User: The target is an AraC effector-binding domain-containing protein from Bacillaceae.

Target sequence: MSNGKLTISKPQIVELDEIKLAGRSCSTTMEQKDVKIPNMVEAFHVGDIQNISNRINAPSSYGMYIDPPNWDPDKDEFTWVAAVEVSSLEELPLGLEGKVIPAGRYASLRYNPVEHKELEPYSYLYRWIKESGYEQVGDFGFEYYEPFAGVNTEYTLYFPIK

Starting nanobody, numbered sequentially along the chain: DVQLVESGGGVVQPGGSLRLSCVASGYDLGGAIVGWYRQAPGKEREKVAHILYTDSTNYADSAKGRFTISRDESKNTVYLQMNSLRPEDTAAYYCRALSLYFPGDYWGQGTLVTVSS

Backbone model:
Amino acid sequence: MSNGKLTISKPQIVELDEIKLAGRSCSTTMEQKDVKIPNMVEAFHVGDIQNISNRINAPSSYGMYIDPPNWDPDKDEFTWVAAVEVSSLEELPLGLEGKVIPAGRYASLRYNPVEHKELEPYSYLYRWIKESGYEQVGDFGFEYYEPFAGVNTEYTLYFPIK
Amino acid sequence: DVQLVESGGGVVQPGGSLRLSCVASGYDLGGAIVGWYRQAPGKEREKVAHILYTDSTNYADSAKGRFTISRDESKNTVYLQMNSLRPEDTAAYYCRALSLYFPGDYWGQGTLVTVSS
């Protein structure tokens, strides 16, 4: 397949420490997400990121979803966050928000949108978690970039589990 | 390339039944939100039903009790079973696959359902 290039990496179980994030969010419907999220993400990386003086671990960055309660995809918005790791949630730039990825156990999946384009990574990892005897928990998950380079960025997807 | 292909439309009498199929290529429907939509002549397109990747389902009021959406992951296919059909169900029916937190919003070409005496 490039036999190795056509095979997605096996998901892993990892323990993470708490991660403090500074970022910008947008709320969107499923109908509008493919326009609103990329536009916000691009604006964050072009503009906002320069104002985050306490960023650590550059050039890494994060994309994070937050599920609505009792989700109905035709009615409910969900939130996407573009963010970078910071040393402290004090003194955030105007218009940016603090978020915390809790310490705990996560399932992870390395995903390349160019090489693995026929596979939907969220459902793949979700099913793998269930088949492995774990349970996805929480109302969020996130993408980790090294660095973010647009829609074709290879990333690691994380879901909190128990 | 992602392609969704609907089939199973046709002409039936009121009270009849049809089963629509939506088969995907280039995309795994098992992870998508998959919906059936319809558009009657001169009307706006409206949702009929959807199924989430968790197999949770939702139906428009006009379809409840008569239509059933289901998934066969082994065939990468989603179905709409339509029972007790009425003339007002006459429309082009479209399959839509929508990725949850990943880019992707795909539509099929449609299949025509005509309910007439």
């Amino acid at each position: 397949m490039s036999n190795g290039k056509l095979t997605i990496s096996k998901p892993q179980i990892v323990e993470l420490d708490e991660i403090k994030l500074a970022g910008r969010s947008c709320s969107t419907t499923m109908e509008q997400k493919d326009v609103k999220i990329p536009n916000m993400v691009e604006a964050f990386h072009v503009g906002d990121i320069q104002n985050i003086s306490n960023r650590i671990n550059a050039p890494s960055s994060y994309g994070m979803y937050i599920d609505p309660p009792n989700w109905d995809p035709d009615k409910d918005e969900f939130t996407w966050v573009a963010a970078v790791e910071v040393s402290s949630l004090e003194e955030l730039p105007l218009g940016l928000e603090g978020k915390v990825i809790p310490a705990g156990r996560y399932a992870s999946l390395r995903y390349n949108p160019v090489e693995h384009k026929e596979l939907e990574p969220y459902s793949y990892l979700y099913r793998w978690i269930k088949e492995s005897g774990y349970e996805q928990v929480g109302d969020f998950g996130f993408e980790y970039y090294e660095p973010f380079a647009g829609v074709n960025t290879e990333y690691t997807l994380y879901f909190p589990i128990k | 390339d992602v392609q969704l292909v609907e089939s199973g439309g046709g002409v039936v009498q009121p009270g009849g039944s049809l089963r629509l199929s939506c088969v995907a290529s280039g995309y795994d429907l098992g992870g998508a939100i998959v919906g059936w939509y319809r558009q009657a002549p001169g009307k706006e397109r409206e949702k009929v039903a959807h199924i989430l990747y968790t197999d949770s389902t939702n139906y428009a009021d006009s379809a409840k009790g008569r239509f059933t959406i289901s998934r066969d992951e082994s065939k990468n296919t989603v179905y709409l079973q339509m029972n007790s059909l009425r003339p007002e169900d006459t429309a082009a029916y479209y399959c839509r696959a929508l990725s949850l937190y990943f880019p992707g919003d795909y539509w099929g070409q449609g299949t025509l359902v005509t309910v007439s005496s």

Reply: All the structures and effects discussed here are computed predictions, with no binding measurements behind them.

User: What's the likely effect of Y101E, in the binder's CDR3?

Reply: Likely a loss in predicted binding, so the starting nanobody remains the parent sequence. The substitution trades an aromatic ring for a negative charge. Neither version is placed reliably on the target, so contacts cannot explain the loss.

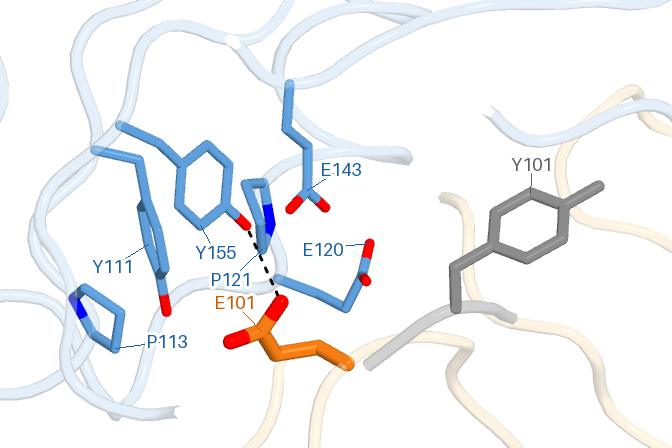
Y101E, with the old binder overlaid on the new pose, shows the old side chain in gray, the new one in orange and target residues including Y111, E120 and E143 in blue. Only one of the repeated predictions is pictured each time, with dashes for its possible hydrogen bonds; a bond that most other predictions lack is treated as absent in the text.

User: Rank Y53M, in CDR2, against the parent sequence: which binds more strongly?

Reply: The parent sequence is predicted to bind more strongly, so Y53 stays. Methionine puts a flexible chain in place of the ring and its hydroxyl, but the pose is uncertain with either residue, and so is the cause.

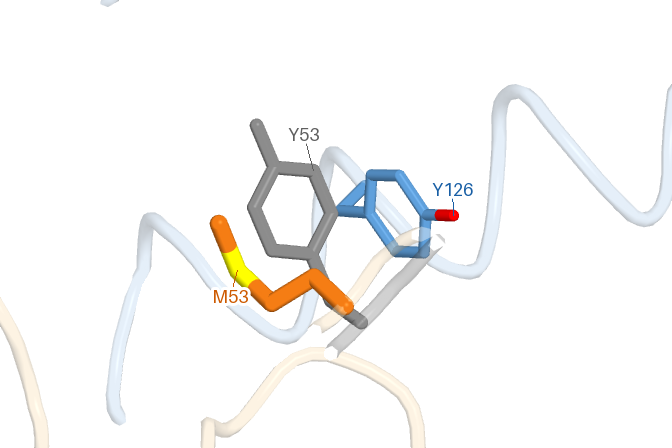
Y53M is shown with target Y126, the old binder overlaid on the new pose.

User: How would you characterise the impact of Y101W on the bound state?

Reply: The bound state is predicted to be destabilised, and the substitution is dropped. Tryptophan keeps this CDR3 position aromatic while adding bulk. The binder still has no dependable pose from which to read a reason.

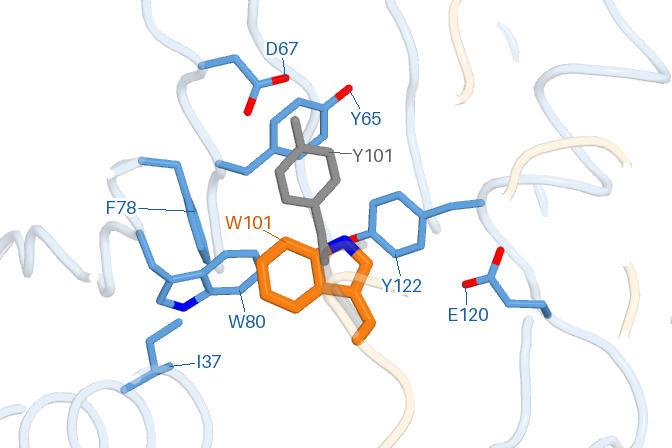
Y101W is shown with target residues including Y65, F78, W80 and Y122.

User: Give me a call on S99R, in CDR3: keep, cut, or indifferent?

Reply: Indifferent; predicted binding is flat, and S99 stays. The parent sequence offers no trustworthy contacts for comparison, and the arginine only grazes target M30 and K33, which may be too little to matter.

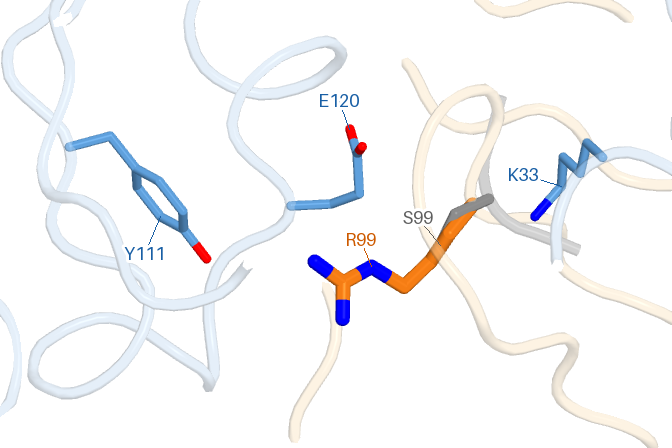
S99R is shown with target K33, Y111 and E120.

User: Is D105W, also in CDR3, an improvement or a regression over the parent sequence?

Reply: A predicted regression, so D105 is retained. A small acidic side chain gives way to a large aromatic one, but neither design settles convincingly on the target, leaving the result unexplained.

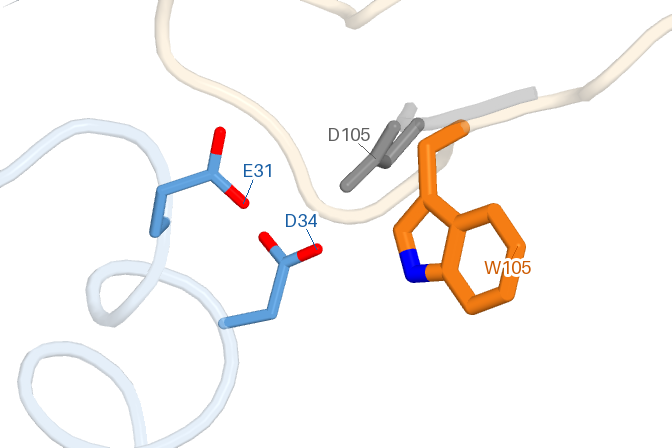
D105W is shown with target E31 and D34.

User: What's the likely effect of L100Q, in the same loop?

Reply: Likely a gain in predicted binding, and this design becomes the parent sequence. With leucine, the binder has no reliable placement. Glutamine lies against target M30, W71 and F78 and forms a hydrogen bond with target D67. It plausibly suits this mixed site because its methylene groups can rest on nonpolar side chains while its amide donates a hydrogen bond to the acid, which leucine's side chain cannot do.

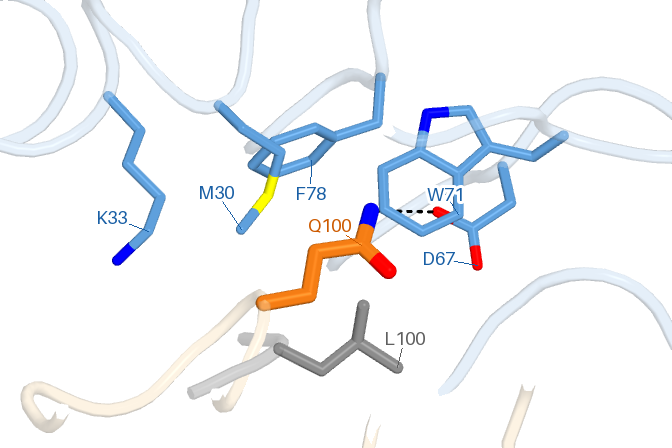
L100Q is shown with target M30, K33, D67, W71 and F78.

User: Which binds more strongly, the parent sequence or a design with G30S in CDR1?

Reply: Neither; they look equivalent in the predictions, so G30 stays. Glycine brushes target Y126, and serine just reaches target S123 and R127. Elsewhere, binder Y53 gains contact with target Y122, and binder D55 forms a salt bridge with target R127. However, binder R71 comes near the like charge of R127, and binder F102 loses contact with target E120. These changes may cancel out.

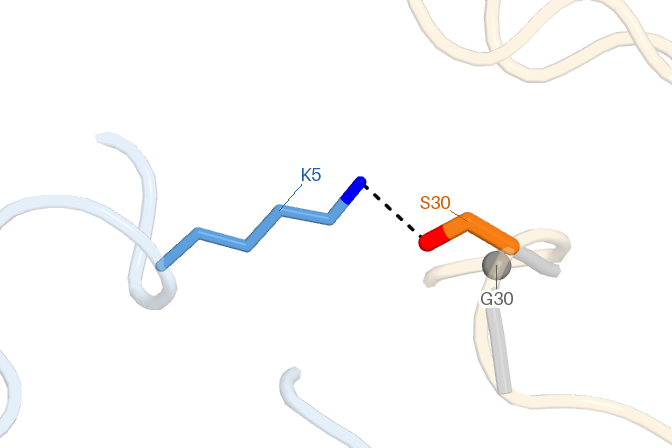
G30S is shown with target K5, the old binder overlaid on the new pose.

User: How does D28T, also in CDR1, affect the bound state?

Reply: Its predicted stability is essentially unaltered, and D28 stays. Aspartate has a backbone hydrogen bond to target S123 and a salt bridge with target R127. Threonine has neither and only skims target E118, L119 and E120. The contacts do not explain why giving up those bonds costs so little.

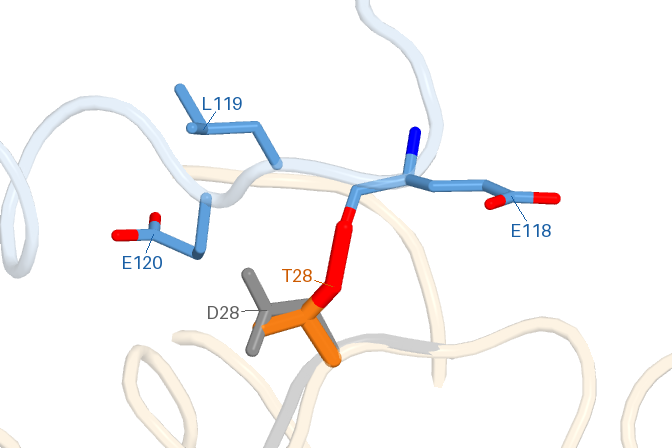
D28T is shown with target E118, L119 and E120, the old binder overlaid on the new pose.

User: Keep, cut, or indifferent on L52I, in CDR2?

Reply: Indifferent; computed binding is flat, so L52 remains. Leucine rests against target W71 and P73, whereas isoleucine, which branches nearer the backbone, retains only P73. Either nonpolar shape seems adequate here.

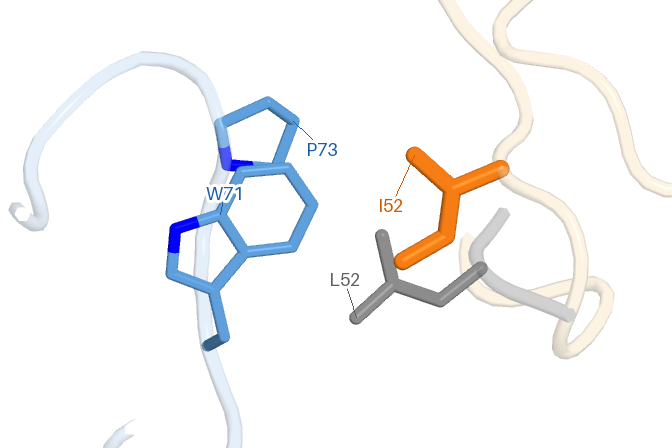
L52I is shown with target W71 and P73.

User: In terms of binding, is F102N in CDR3 an improvement or a regression?

Reply: Neither; it is predicted to perform on par, and F102 stays. The ring sits against target Y111, E120 and P121. Asparagine instead makes a hydrogen bond to target E120 and a backbone hydrogen bond to target K33, so polar interactions may make up for the lost packing.

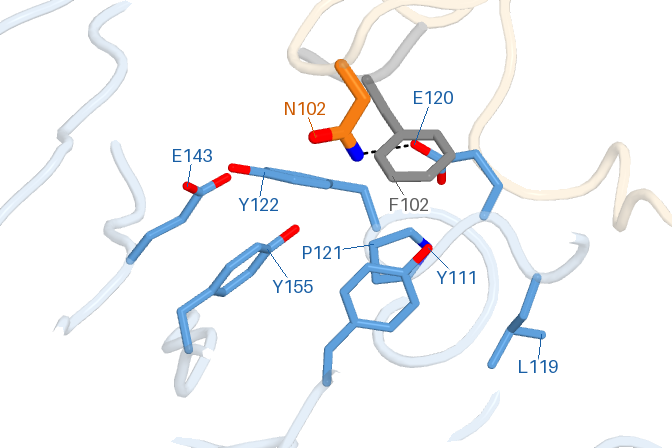
F102N is shown with target residues including Y111, E120 and P121.

User: What's the likely effect of N58Y, in CDR2?

Reply: Likely no real change in predicted binding, so N58 stays. Asparagine only grazes target D72, and tyrosine only grazes target K75, which suggests a position on the rim of the interface. Elsewhere, target D74 gains packing from binder Y37 and a salt bridge with binder R96, while binder R71 approaches target R127. Repulsion between those two arginines may offset the added contacts.

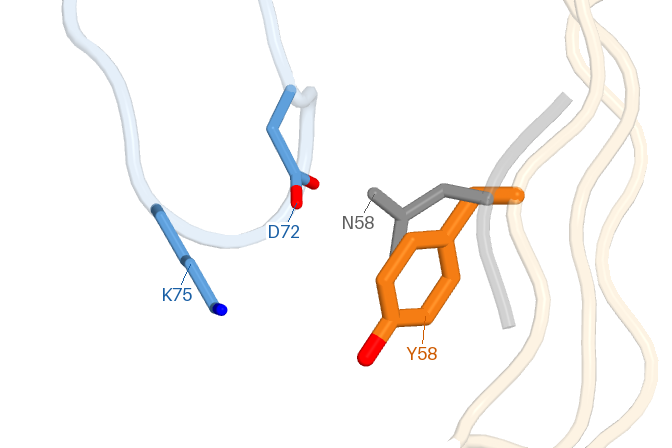
N58Y is shown with target D72 and K75.

User: Rank Y101F, in CDR3, against the parent sequence: which binds more strongly?

Reply: The variant appears stronger in the predictions, so Y101F joins L100Q in the parent sequence. Tyrosine nestles among target Y65, F78, W80 and Y122 and hydrogen bonds to target D67. Phenylalanine keeps Y65, W80 and Y122 but loses the F78 contact and the bond, so the contacts alone do not explain the gain. Perhaps burying the hydroxyl costs more than it returns when binder Q100 already bonds to D67. A preference for a modest, nonpolar ring would also fit the losses with glutamate and tryptophan, although those designs lack Q100.

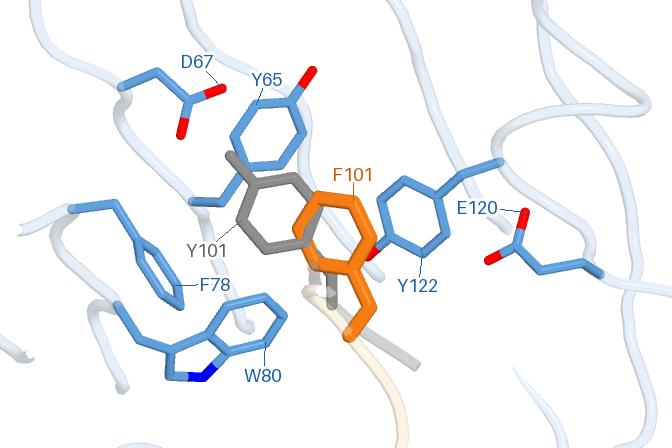
Y101F is shown with target residues including Y65, D67, F78, W80 and Y122.

User: How would you characterise the impact of G31S, in CDR1, on the bound state?

Reply: The modelled bound state is about as stable as before, and G31 stays. Glycine lies at the edge of contact with target E120 and S123. Serine leans on E120 and forms a hydrogen bond with S123. Such a bond may merely replace one to water, which could explain why the closer contact brings no clear benefit.

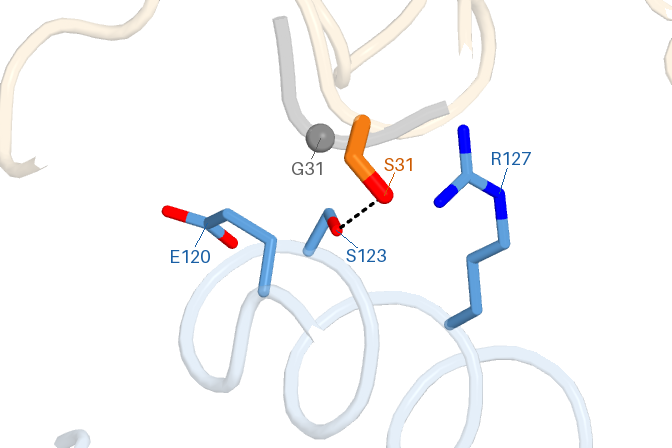
G31S is shown with target E120, S123 and R127.

User: Give me a call on F102L, in CDR3: keep, cut, or indifferent?

Reply: Indifferent; predicted binding is flat, so F102 remains. In the current parent sequence, phenylalanine rests on target Y111 and P121, whereas leucine lies against target E120. Both make a backbone hydrogen bond to target K33. Since asparagine is tolerated too, the aromatic ring appears dispensable at this position.

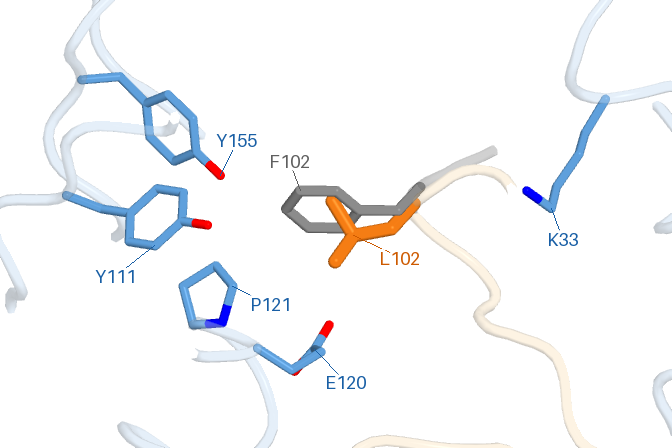
F102L is shown with target K33, Y111, E120, P121 and Y155.

User: Is Q100D, in the same loop, an improvement or a regression over the parent sequence?

Reply: A large predicted regression, and Q100 is retained. Glutamine fits against target M30, W71 and F78 while hydrogen bonding to target D67. With aspartate, the binder no longer has a dependable pose. The shorter side chain lacks the amide's donor group and would probably bring a negative charge close to D67. Together with the leucine result, this suggests that the site prefers a residue that is polar but neutral.

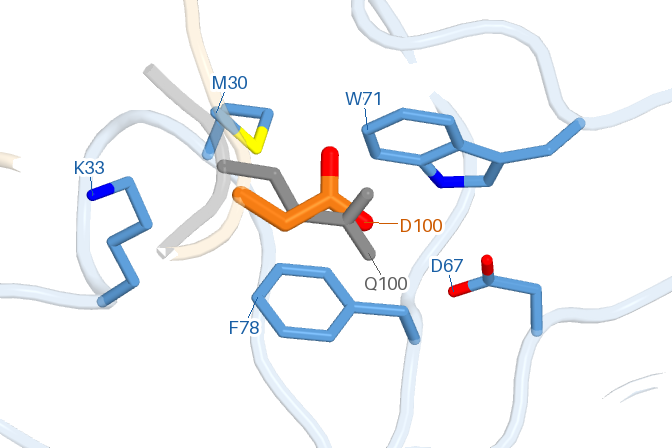
Q100D is shown with target M30, K33, D67, W71 and F78.

User: What's the likely effect of F102R, also in CDR3?

Reply: Likely a large loss in predicted binding, so F102 stays. Phenylalanine contacts target Y111 and P121, with its backbone bonded to target K33, but the arginine design cannot be placed reliably. Losing the ring is unlikely to be the cause, because leucine and asparagine both perform on par. Arginine may be too long for the space, or its positive charge may be poorly accommodated near K33 despite the nearby target E120. Without a firm pose, these remain guesses.

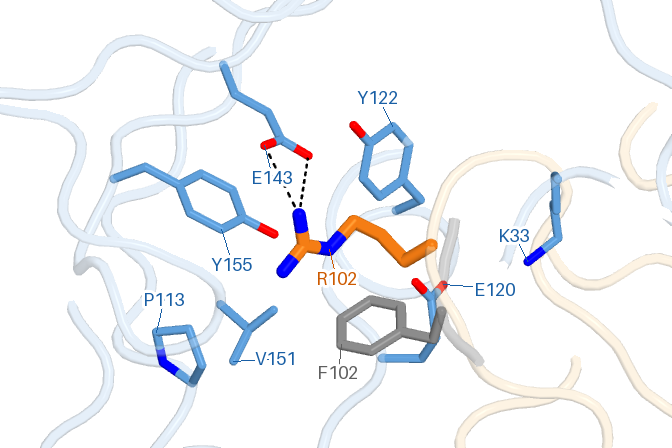
F102R is shown with target residues including K33, E120, Y122 and E143.

User: Rank L98R, in CDR3, against the parent sequence: which binds the target more strongly?

Reply: The variant is predicted to bind far more strongly, and it becomes the parent sequence. Leucine rests only on target M30. Arginine preserves that contact and adds a hydrogen bond to the backbone of target P73 and a salt bridge with target D74. Its long hydrocarbon stem seems to do leucine's job while its charged tip reaches the acidic loop.

Elsewhere, binder Y37 comes to lie against target D74, binder R96 forms another salt bridge with that aspartate, and the backbone of binder G30 hydrogen bonds to target R127. The gain may therefore reflect better seating of the whole nanobody as well as the arginine's own bonds.

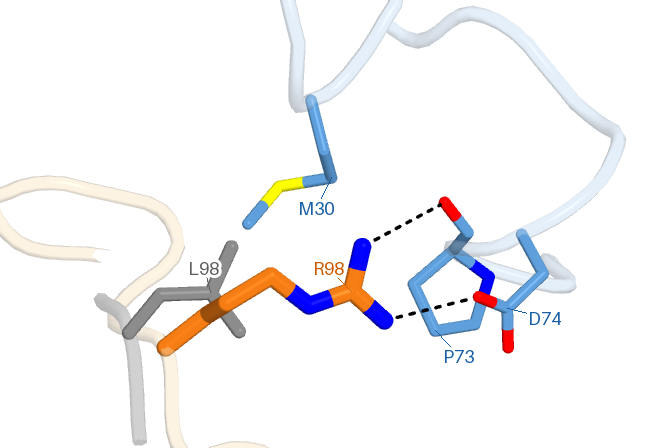
L98R is shown with target M30, P73 and D74.

User: Which design is best overall?

Reply: The design carrying L98R, L100Q and Y101F, all in CDR3. It is predicted to bind far better than the starting nanobody, and its interface is modelled with confidence.

Final sequence: DVQLVESGGGVVQPGGSLRLSCVASGYDLGGAIVGWYRQAPGKEREKVAHILYTDSTNYADSAKGRFTISRDESKNTVYLQMNSLRPEDTAAYYCRARSQFFPGDYWGQGTLVTVSS

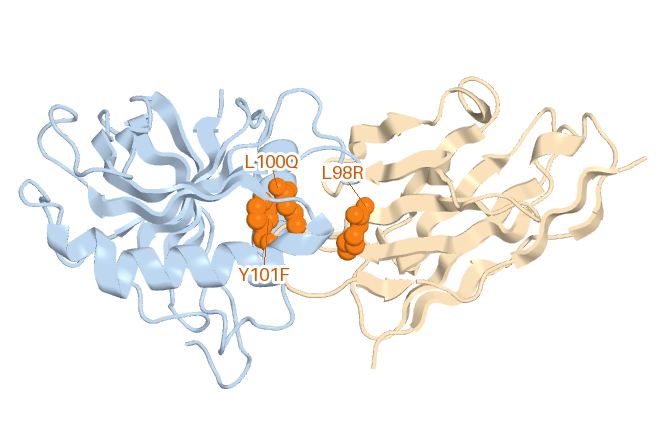
The whole final complex shows the target in pale blue and the binder in pale orange, with the side chains from L98R, L100Q and Y101F as orange spheres.

User: What does this target want from a binder?

Reply: The predictions favor a CDR3 that matches three patches on the target. At binder position 98, they favor a long, positive side chain that lies on target M30 and reaches D74. At 100, they favor a neutral amide that fits against target M30, W71 and F78 and bonds to D67. At 101, they favor a plain phenyl ring among target Y65, W80 and Y122.

Around this core in the final model, binder K47 and R96 supply more positive charge to the target's acidic loop at D72 to D74, and binder I33, H50 and L52 cover target P73. The backbones of binder S99 and F102 bond to target K33. Binder Y53 lies along the target helix bearing Y122, S123 and Y126, while binder D55 and E73 pair with target R127. Most of these supporting positions are not varied here, so their importance is inferred from contacts.

The predictions argue most strongly against aspartate at binder position 100 and arginine at 102, although 102 tolerates leucine or asparagine. They also disfavor glutamate or tryptophan at 101, methionine at 53 and tryptophan at 105, all judged on a starting design with an uncertain pose. The substitutions at 28, 30, 31, 52, 58 and 99 make little predicted difference, even where they add contacts.